# Side-chain swaps in a nanobody against a Triparma leucine-rich repeat protein

The target, a leucine-rich repeat domain-containing protein from Triparma: MRQVTKVVFLLNITKFGDCACMYAVNLVVVDIPEGITIIGGASFAGCSSLKEIKFPKSLTSIGSNSFDFCSSLEKVDLLHTNVRVLDGRAFRECTSLREMKVPDSLQEFGTDVFYNCSKLVPSDIDKKDNEAVVAYLRSIQ

The starting nanobody: QLQLVESGGGLVQAGGSMRLSCAASRNIILIPVGWHRQAPGKQRELVAKIFNTITSYADSVKGRFTISRDNTKNTVYLQMNSLKVEDTAVYYCAAEDYFDGREYWGQGTQVTVSS

A model of the two together, with the target as the first chain:
């Protein structure tokens, strides 16, 4: 497990489980298969080498802390998904995140979704204001 | 289920140093632990956070404060250097247990920085 750099998901599941890849520090690339609708809470928390992730069109929600401390994650593309919810702290401490595309369906936020995403928005956008962050992201995509 | 006990606070002169300790009642290696502070009349703010070896800091303390952990003692530390009067606050240790979804807080330790 400590040498895992890629995860292959089985078909026929609809939720990627809570804490499933927590602290997988060697995980670099993840391709979440079609049919997954929910990324569970803390599922990739502490994946400090994760650089690339692809989301399925079926995705509707990202659970609390799912990408907490994903300090190498640079880009997140949700544009082609049905995501409605980014739950609390979902991208907290994504300190390298510089590009994020969001779908029209996104309308619900937990607290501190983008806390300490220091490269994601200009300094005049309050990163604690999830709606302001998302409005900015929509304006440039 | 998880108890946190802060220690190490007290009175210190501006420019001085102090180390806070947060002792946990069980293993915290897979649990984010943070230091928060609350000055009189102000909202509580996150100061520093550690998840295993990954650390982060509020802008106001970067370069002056260092968070670390000793897993053999289930203890998280906050080393505070170059202290300023505005660092005066009650400092709280908090842990976010991803497995039960709960936050756990210590009772706090007073830090007073005098000019």
């Amino acid at each position: 497990m400590r040498q895992v750099t890629k995860v292959v998901f089985l078909l026929n599941i609809t939720k990627f489980g809570d804490c499933a890849c927590m602290y997988a520090v060697n995980l670099v690339v993840v391709d979440i298969p079609e049919g997954i609708t929910i990324i569970g809470g803390a599922s990739f928390a502490g994946c400090s080498s994760l650089k690339e992730i692809k989301f399925p069109k079926s995705l509707t929600s990202i659970g609390s802390n799912s990408f907490d401390f994903c300090s190498s994650l640079e880009k997140v593309d949700l544009l082609h998904t049905n995501v409605r919810v980014l739950d609390g702290r979902a991208f907290r401490e994504c300190t390298s995140l510089r590009e994020m595309k969001v779908p029209d369906s996104l309308q619900e936020f937990g607290t501190d979704v983008f806390y300490n995403c220091s490269k994601l928005v200009p300094s005049d956008i309050d990163k604690k204001d999830n709606e302001a962050v998302v409005a900015y992201l929509r304006s440039i995509q | 289920q998880l108890q946190l006990v802060e220690s190490g606070g007290g009175l210190v002169q501006a420019g001085g140093s102090m180390r806070l300790s947060c002792a946990a009642s069980r293993n915290i290696i897979l649990i984010p632990v943070g230091w928060h502070r609350q000055a009189p009349g102000k909202q509580r703010e996150l100061v520093a956070k550690i998840f295993n070896t990954i650390t982060s800091y509020a802008d106001s303390v970067k370069g002056r404060f260092t968070i670390s952990r000793d897993n053999t003692k289930n203890t998280v530390y906050l080393q505070m250097n170059s202290l300023k009067v505005e660092d005066t606050a009650v400092y709280y240790c908090a842990a976010e247990d991803y497995f039960d979804g709960r936050e756990y807080w210590g009772q706090g330790t007073q830090v007073t920085v005098s000019s």

The site lay in the target's loops, where M22, Y23, A45, G46 and F69 offered a largely nonpolar surface alongside charged D68, R89, R92 and E93. The nanobody approached it mainly with CDR2 and CDR3. Numbering runs sequentially along each chain, with no antibody scheme.

Nothing here was measured; all structures and binding effects were computed. Each candidate was compared with its parent, the best design up to that point, and every swap was in the binder.

## I54L

I54, in CDR2, rested against target S48 and F69. The binder bearing I54L was predicted to stick better than the starting design and became the parent. Leucine kept both contacts and also reached target Y23 and G46. The two residues are isomers, so the gain probably came from shape, with leucine branching farther from the backbone.

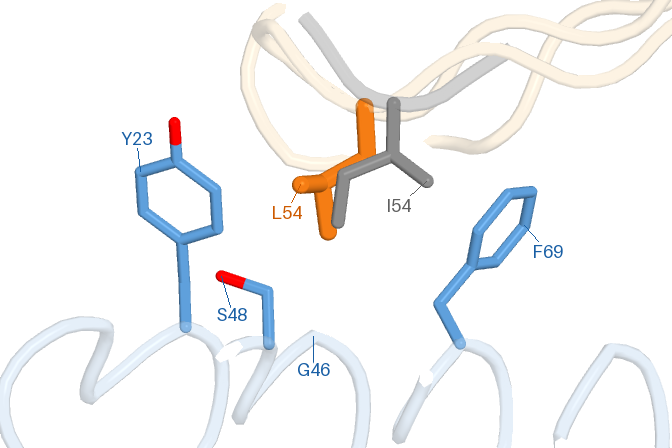
I54L, with the old side chain in gray, the new one in orange, and target Y23, G46, S48 and F69 in blue. Each close-up shows one of several predicted models, with close polar atoms joined by dashes; only those that persist from model to model count as bonds in the text.

## F51Y+L54I

F51, in CDR2, covered target M22, A45, G46 and F69, while L54 spanned Y23, G46, S48 and F69. The pair appeared highly detrimental to predicted binding, and no reliable pose emerged. Returning to isoleucine presumably surrendered the earlier gain, and a tyrosine hydroxyl may have been costly to bury, though F51Y was never tried alone.

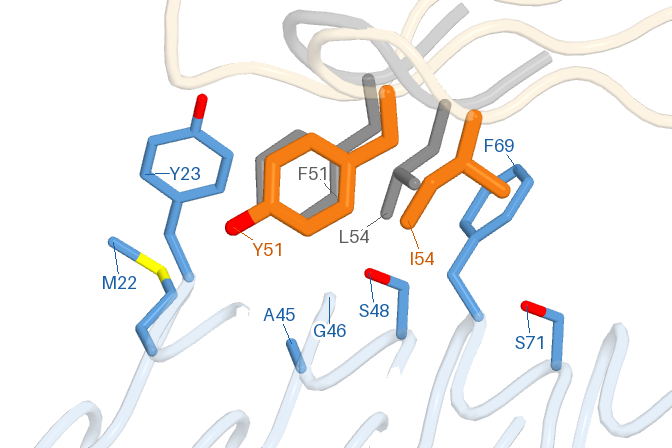
F51Y+L54I with target M22, Y23, A45, G46, S48 and F69.

## Y98I+F99W

In CDR3, Y98 touched target M22, A42, A45, N65 and D68, hydrogen-bonding to the last, and F99 lay against C19 and M22. These swaps yielded a far looser modelled binder, whose placement was uncertain. Isoleucine cannot supply that hydrogen bond and tryptophan needs more room, so either could have contributed.

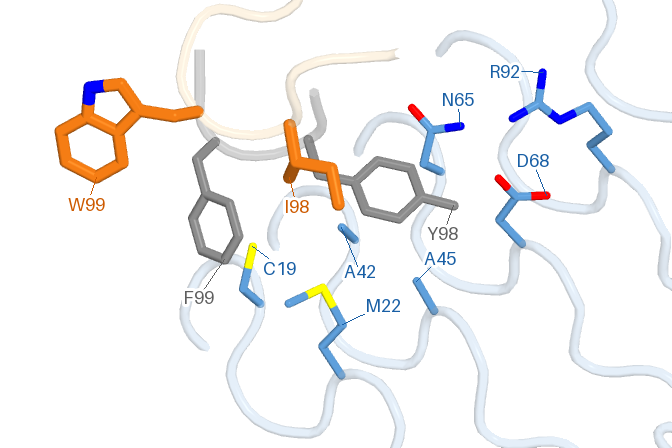
Y98I+F99W laid onto the parent's pose, with target C19, M22, A42, A45, N65 and D68.

## L54T+Y98L

This candidate altered L54, on the target's Y23/F69 patch, and Y98, the partner of target D68. It was predicted to hold on far worse than the parent. With no dependable pose, one can only infer that shortening both side chains weakened the packing of CDR2 and CDR3 at once.

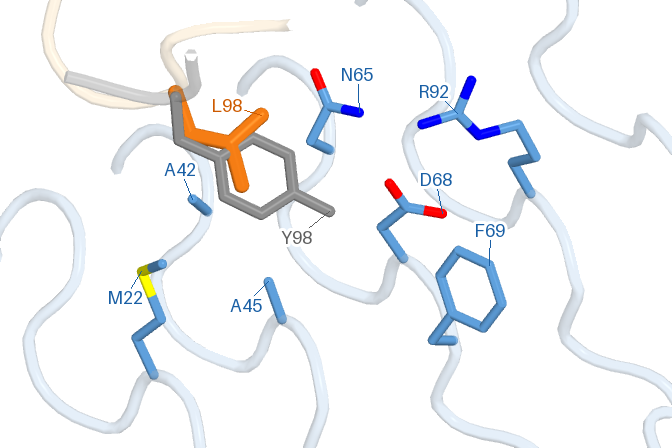
The Y98L swap with target M22, A42, A45, N65 and D68.

## F51N

The F51 ring lay across target M22, A45, G46 and F69. F51N appeared severely detrimental to computed binding, leaving the binder without a well-defined position. A small polar amide is probably a poor cover for so nonpolar a surface.

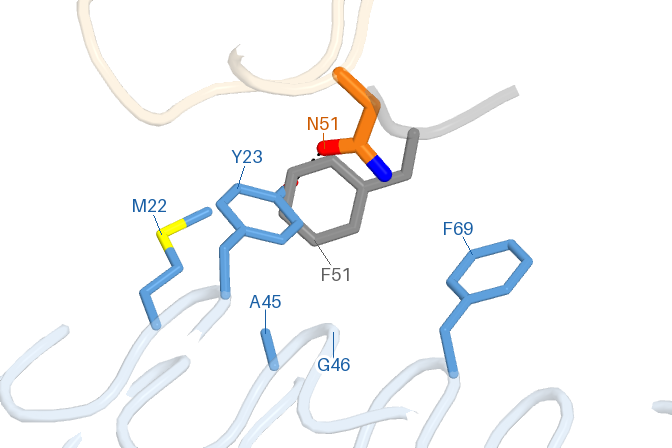
F51N with target M22, Y23, A45, G46 and F69.

## N52D

N52, in CDR2, leaned on target Y23 and hydrogen-bonded to it. N52D yielded a looser predicted binder. Aspartate kept both interactions and binder L30 gained contact with Y23, but binder T53 lost its hydrogen bond to that tyrosine, and L54 came away from Y23 and G46. The new charge may have shifted the loop at its neighbors' expense.

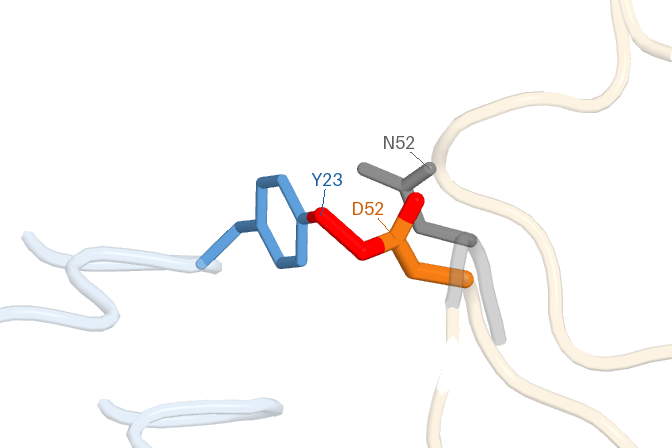
N52D beside target Y23.

## L54Q

L54 sat against target Y23, G46, S48 and F69. With L54Q, the binder was expected to stick less well than the parent. Glutamine retained S48 and F69 and hydrogen-bonded to target S71 and the F69 backbone, but gave up Y23 and G46. Among other shifts, binder F51 left target M22 and binder T53 lost its bond to Y23. The new hydrogen bonds apparently did not repay the lost packing.

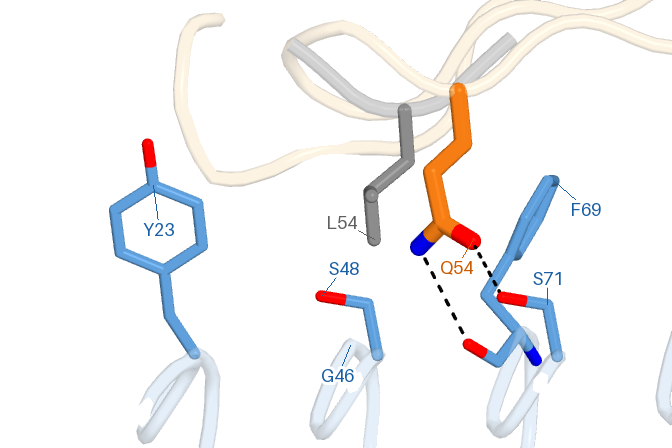
L54Q with target Y23, G46, S48, F69 and S71.

## L54V

This swap took one carbon from the side chain bridging target Y23, G46, S48 and F69. It appeared detrimental to modelled binding. Valine reached only F69, and although binder L30 picked up target Y23, the F51 contact with M22 and the T53 bond to Y23 again disappeared. Nonpolar character without leucine's reach seemed insufficient.

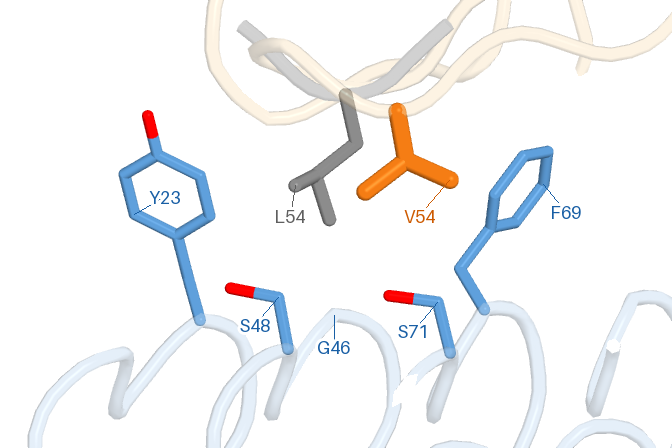
L54V with target Y23, G46, S48 and F69.

## Y98L

Y98, bonded to target D68 and surrounded by M22, A42, A45 and N65, was now changed alone. Y98L gave a looser predicted binder. Leucine touched only A42 and N65, suggesting that tyrosine's broad ring, its hydroxyl or both mattered. The setback was milder than with L54T+Y98L, so threonine had probably added damage of its own.

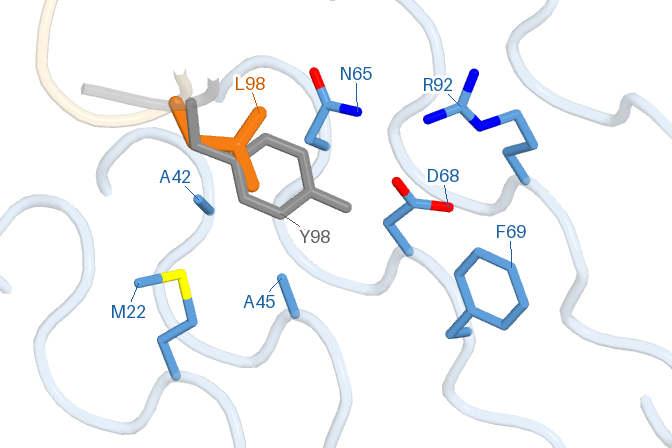
Y98L with target M22, A42, A45, N65 and D68.

## N52W

Here tryptophan replaced the asparagine that hydrogen-bonded to target Y23. The candidate was predicted to stick far worse than the parent and could not be placed with confidence. The indole may have been too bulky for this part of CDR2.

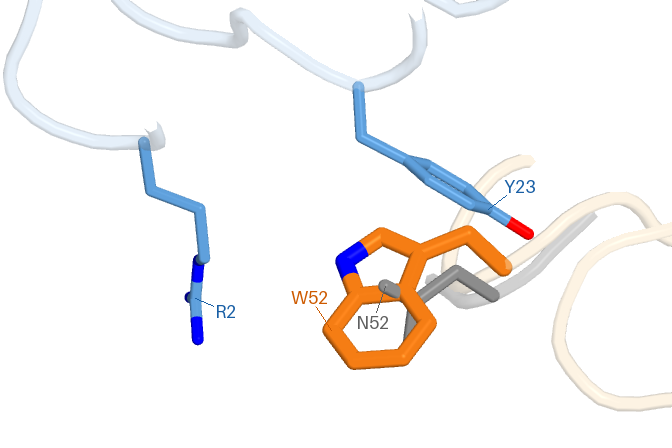
N52W with target R2 and Y23.

## L54G

L54G removed the side chain that met target Y23, G46, S48 and F69. It appeared strongly detrimental to predicted binding, with no trustworthy pose. Lost packing and a more flexible CDR2 backbone were both plausible causes.

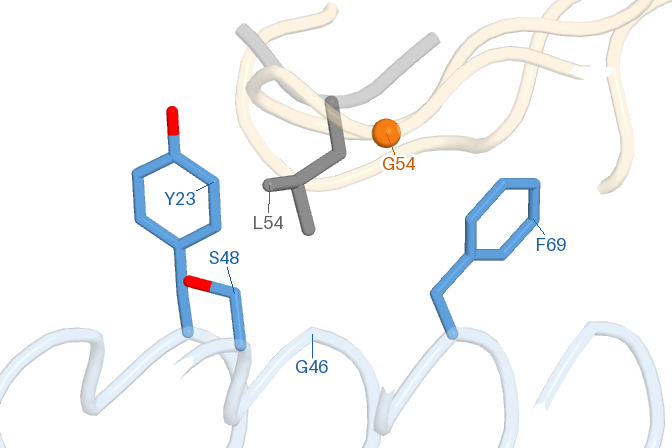
L54G with target Y23, G46, S48 and F69.

## P32N+N52Q

P32, in CDR1, had no consistent contact with the target, while N52 touched and hydrogen-bonded to Y23. Applied to the I54L parent, the swaps yielded a tighter predicted binder and were carried forward. N32 hydrogen-bonded to target D68, and Q52 stayed against Y23 without the old bond. Binder S56 gained target F69, while F51 lost A45. The new CDR1 contact may have helped, but neither swap was isolated.

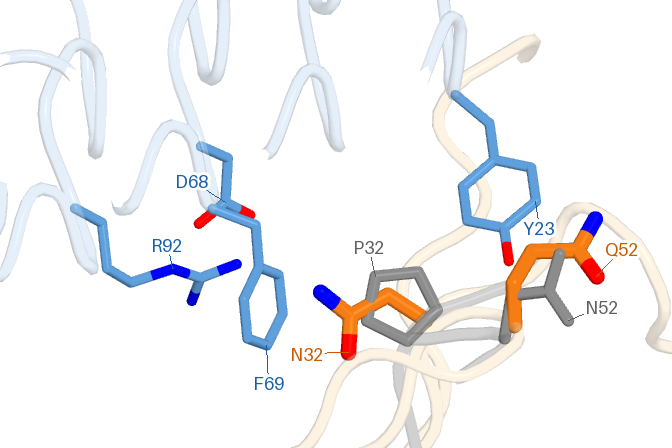
P32N+N52Q with target Y23, D68, F69 and R92.

## L30N+L54A

L30, in CDR1, touched target M22, and L54 still covered Y23, G46, S48 and F69. The binder bearing both swaps was computed to hold less well than the parent. N30 kept M22, but A54 reached only F69, which binder S56 no longer touched. That pointed tentatively to position 54, in line with the valine result.

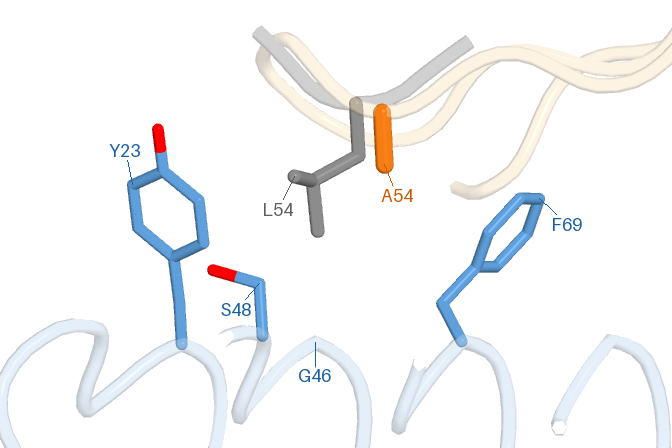
The L54A swap with target Y23, G46, S48 and F69.

## Q52G

Q52 rested on target Y23. Q52G appeared inconsequential for predicted binding, and the parent kept glutamine. Glycine only grazed Y23, while binder L30 gained that residue and F51 regained target A45. These contacts may have compensated. The side chain at 52 thus looked dispensable, even though aspartate and tryptophan had been harmful there.

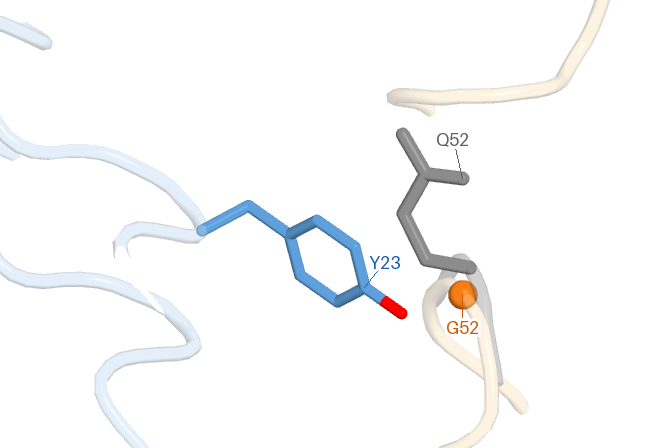
Q52G beside target Y23.

## L30G+T53D

L30 lay against target M22, and T53, in CDR2, hydrogen-bonded to target Y23 through both backbone and side chain. The pair yielded a tighter modelled binder, which became the parent. G30 scarcely met M22, and D53 bonded to Y23 without the backbone interaction. The contacts did not explain the gain, and neither swap could be credited alone.

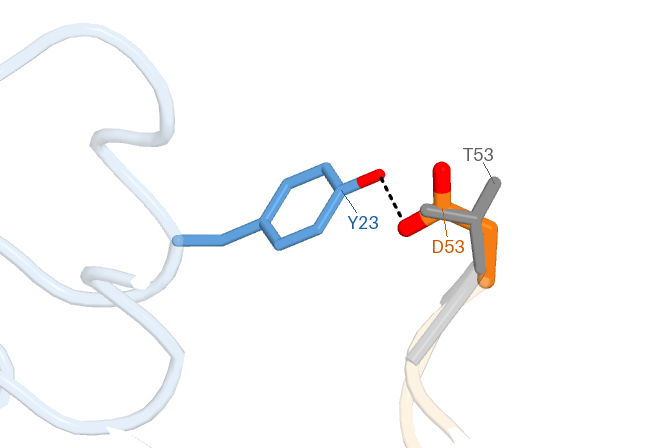
The T53D swap beside target Y23.

## N32V

In this parent, N32 had lost its hydrogen bond and only brushed target D68, F69 and R92. The binder bearing N32V was predicted to stick better, and the swap was kept. Valine settled against F69, although binder S56 lost contact with that ring. A small nonpolar group probably suited the aromatic surface better than an amide with no target partner.

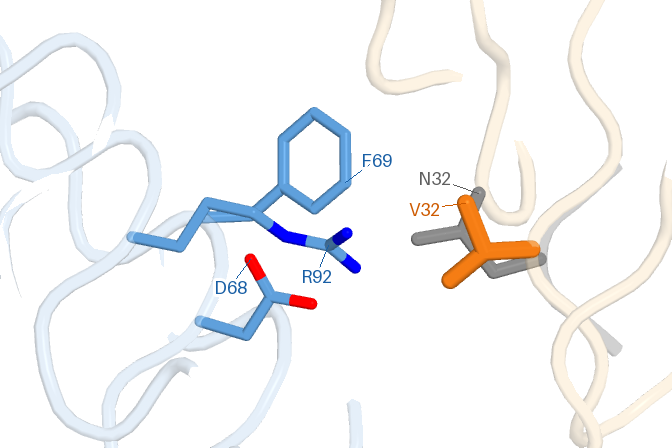
N32V with target D68, F69 and R92.

## K49N+S56F

In CDR2, K49 touched target F69 and formed a salt bridge with E93, despite lying near positive R92. S56 hydrogen-bonded to the same glutamate. K49N+S56F appeared very detrimental to computed binding. N49 kept F69 and hydrogen-bonded to E93, while F56 pressed against target E93, T95 and N116. Taking away the carboxylate's counter-charge while setting a nonpolar ring beside it was a likely cause, though the two effects were not separated.

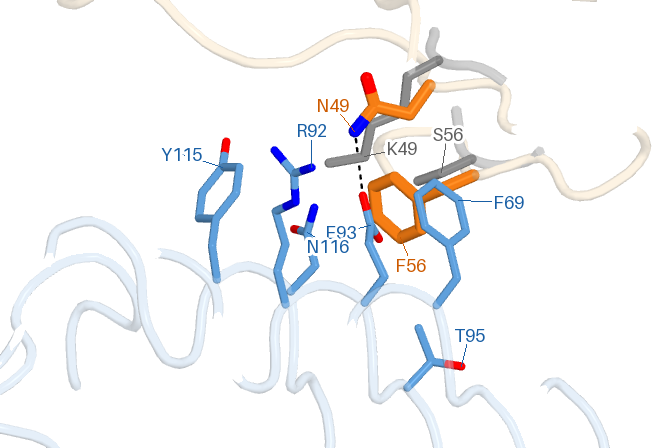
K49N+S56F with target F69, R92, E93, T95 and N116.

## S56D

The S56 hydroxyl was hydrogen-bonded to target E93. S56D yielded a looser predicted binder. Aspartate found a hydrogen bond to target N116 but put its negative charge next to E93, and binder framework residue L46 lost contact with target Y115. Repulsion probably outweighed the new bond.

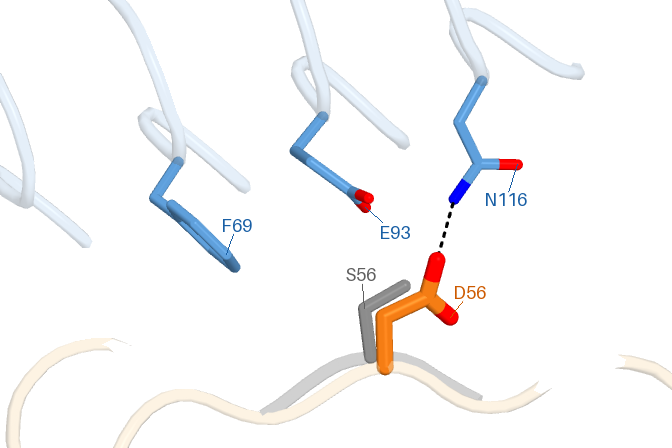
S56D with target F69, E93 and N116.

## The final design: L30G+P32V+N52Q+T53D+I54L

The best design overall was the candidate produced by N32V, and its predicted binding was far better than that of the starting nanobody, with a confidently modelled interface.

Its sequence: QLQLVESGGGLVQAGGSMRLSCAASRNIIGIVVGWHRQAPGKQRELVAKIFQDLTSYADSVKGRFTISRDNTKNTVYLQMNSLKVEDTAVYYCAAEDYFDGREYWGQGTQVTVSS

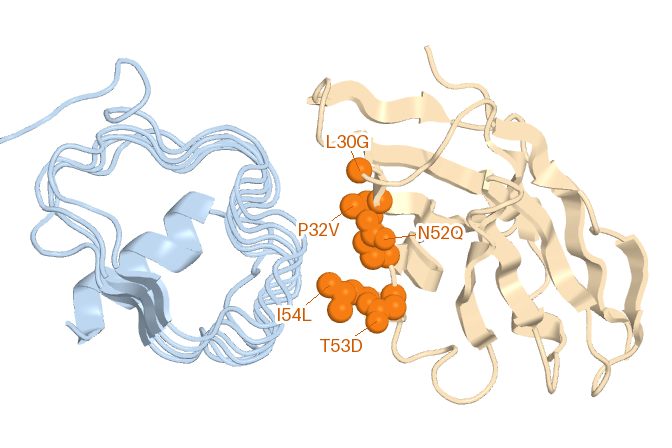
The whole final complex, with the target in pale blue, the binder in pale orange and the side chains that differ from the start as orange spheres.

## What this target wants from a binder

The predictions favored well-fitted nonpolar side chains over target M22, Y23, G46 and F69: phenylalanine at binder position 51, leucine at 54 and valine at 32. At 54, every candidate with a shorter, beta-branched or polar residue fared worse than leucine.

In CDR3 they favored tyrosine at 98, which combined broad packing with a hydrogen bond to target D68. Binder F99 covered target C19 and M22, E96 formed salt bridges with R89 and R92, and L46 touched Y115, although none of these three was changed on its own.

Near target E93, the favored pairing was lysine at 49 with serine at 56. Beside target Y23 there was more latitude: glutamine and glycine served about equally at 52, and aspartate at 53 was favored together with glycine at 30.

The predictions argued against polar replacements for F51, aliphatic replacements for Y98, aspartate or tryptophan at 52, and negative charge at 56. A new hydrogen bond was not enough when it came with lost packing or a neighboring like charge.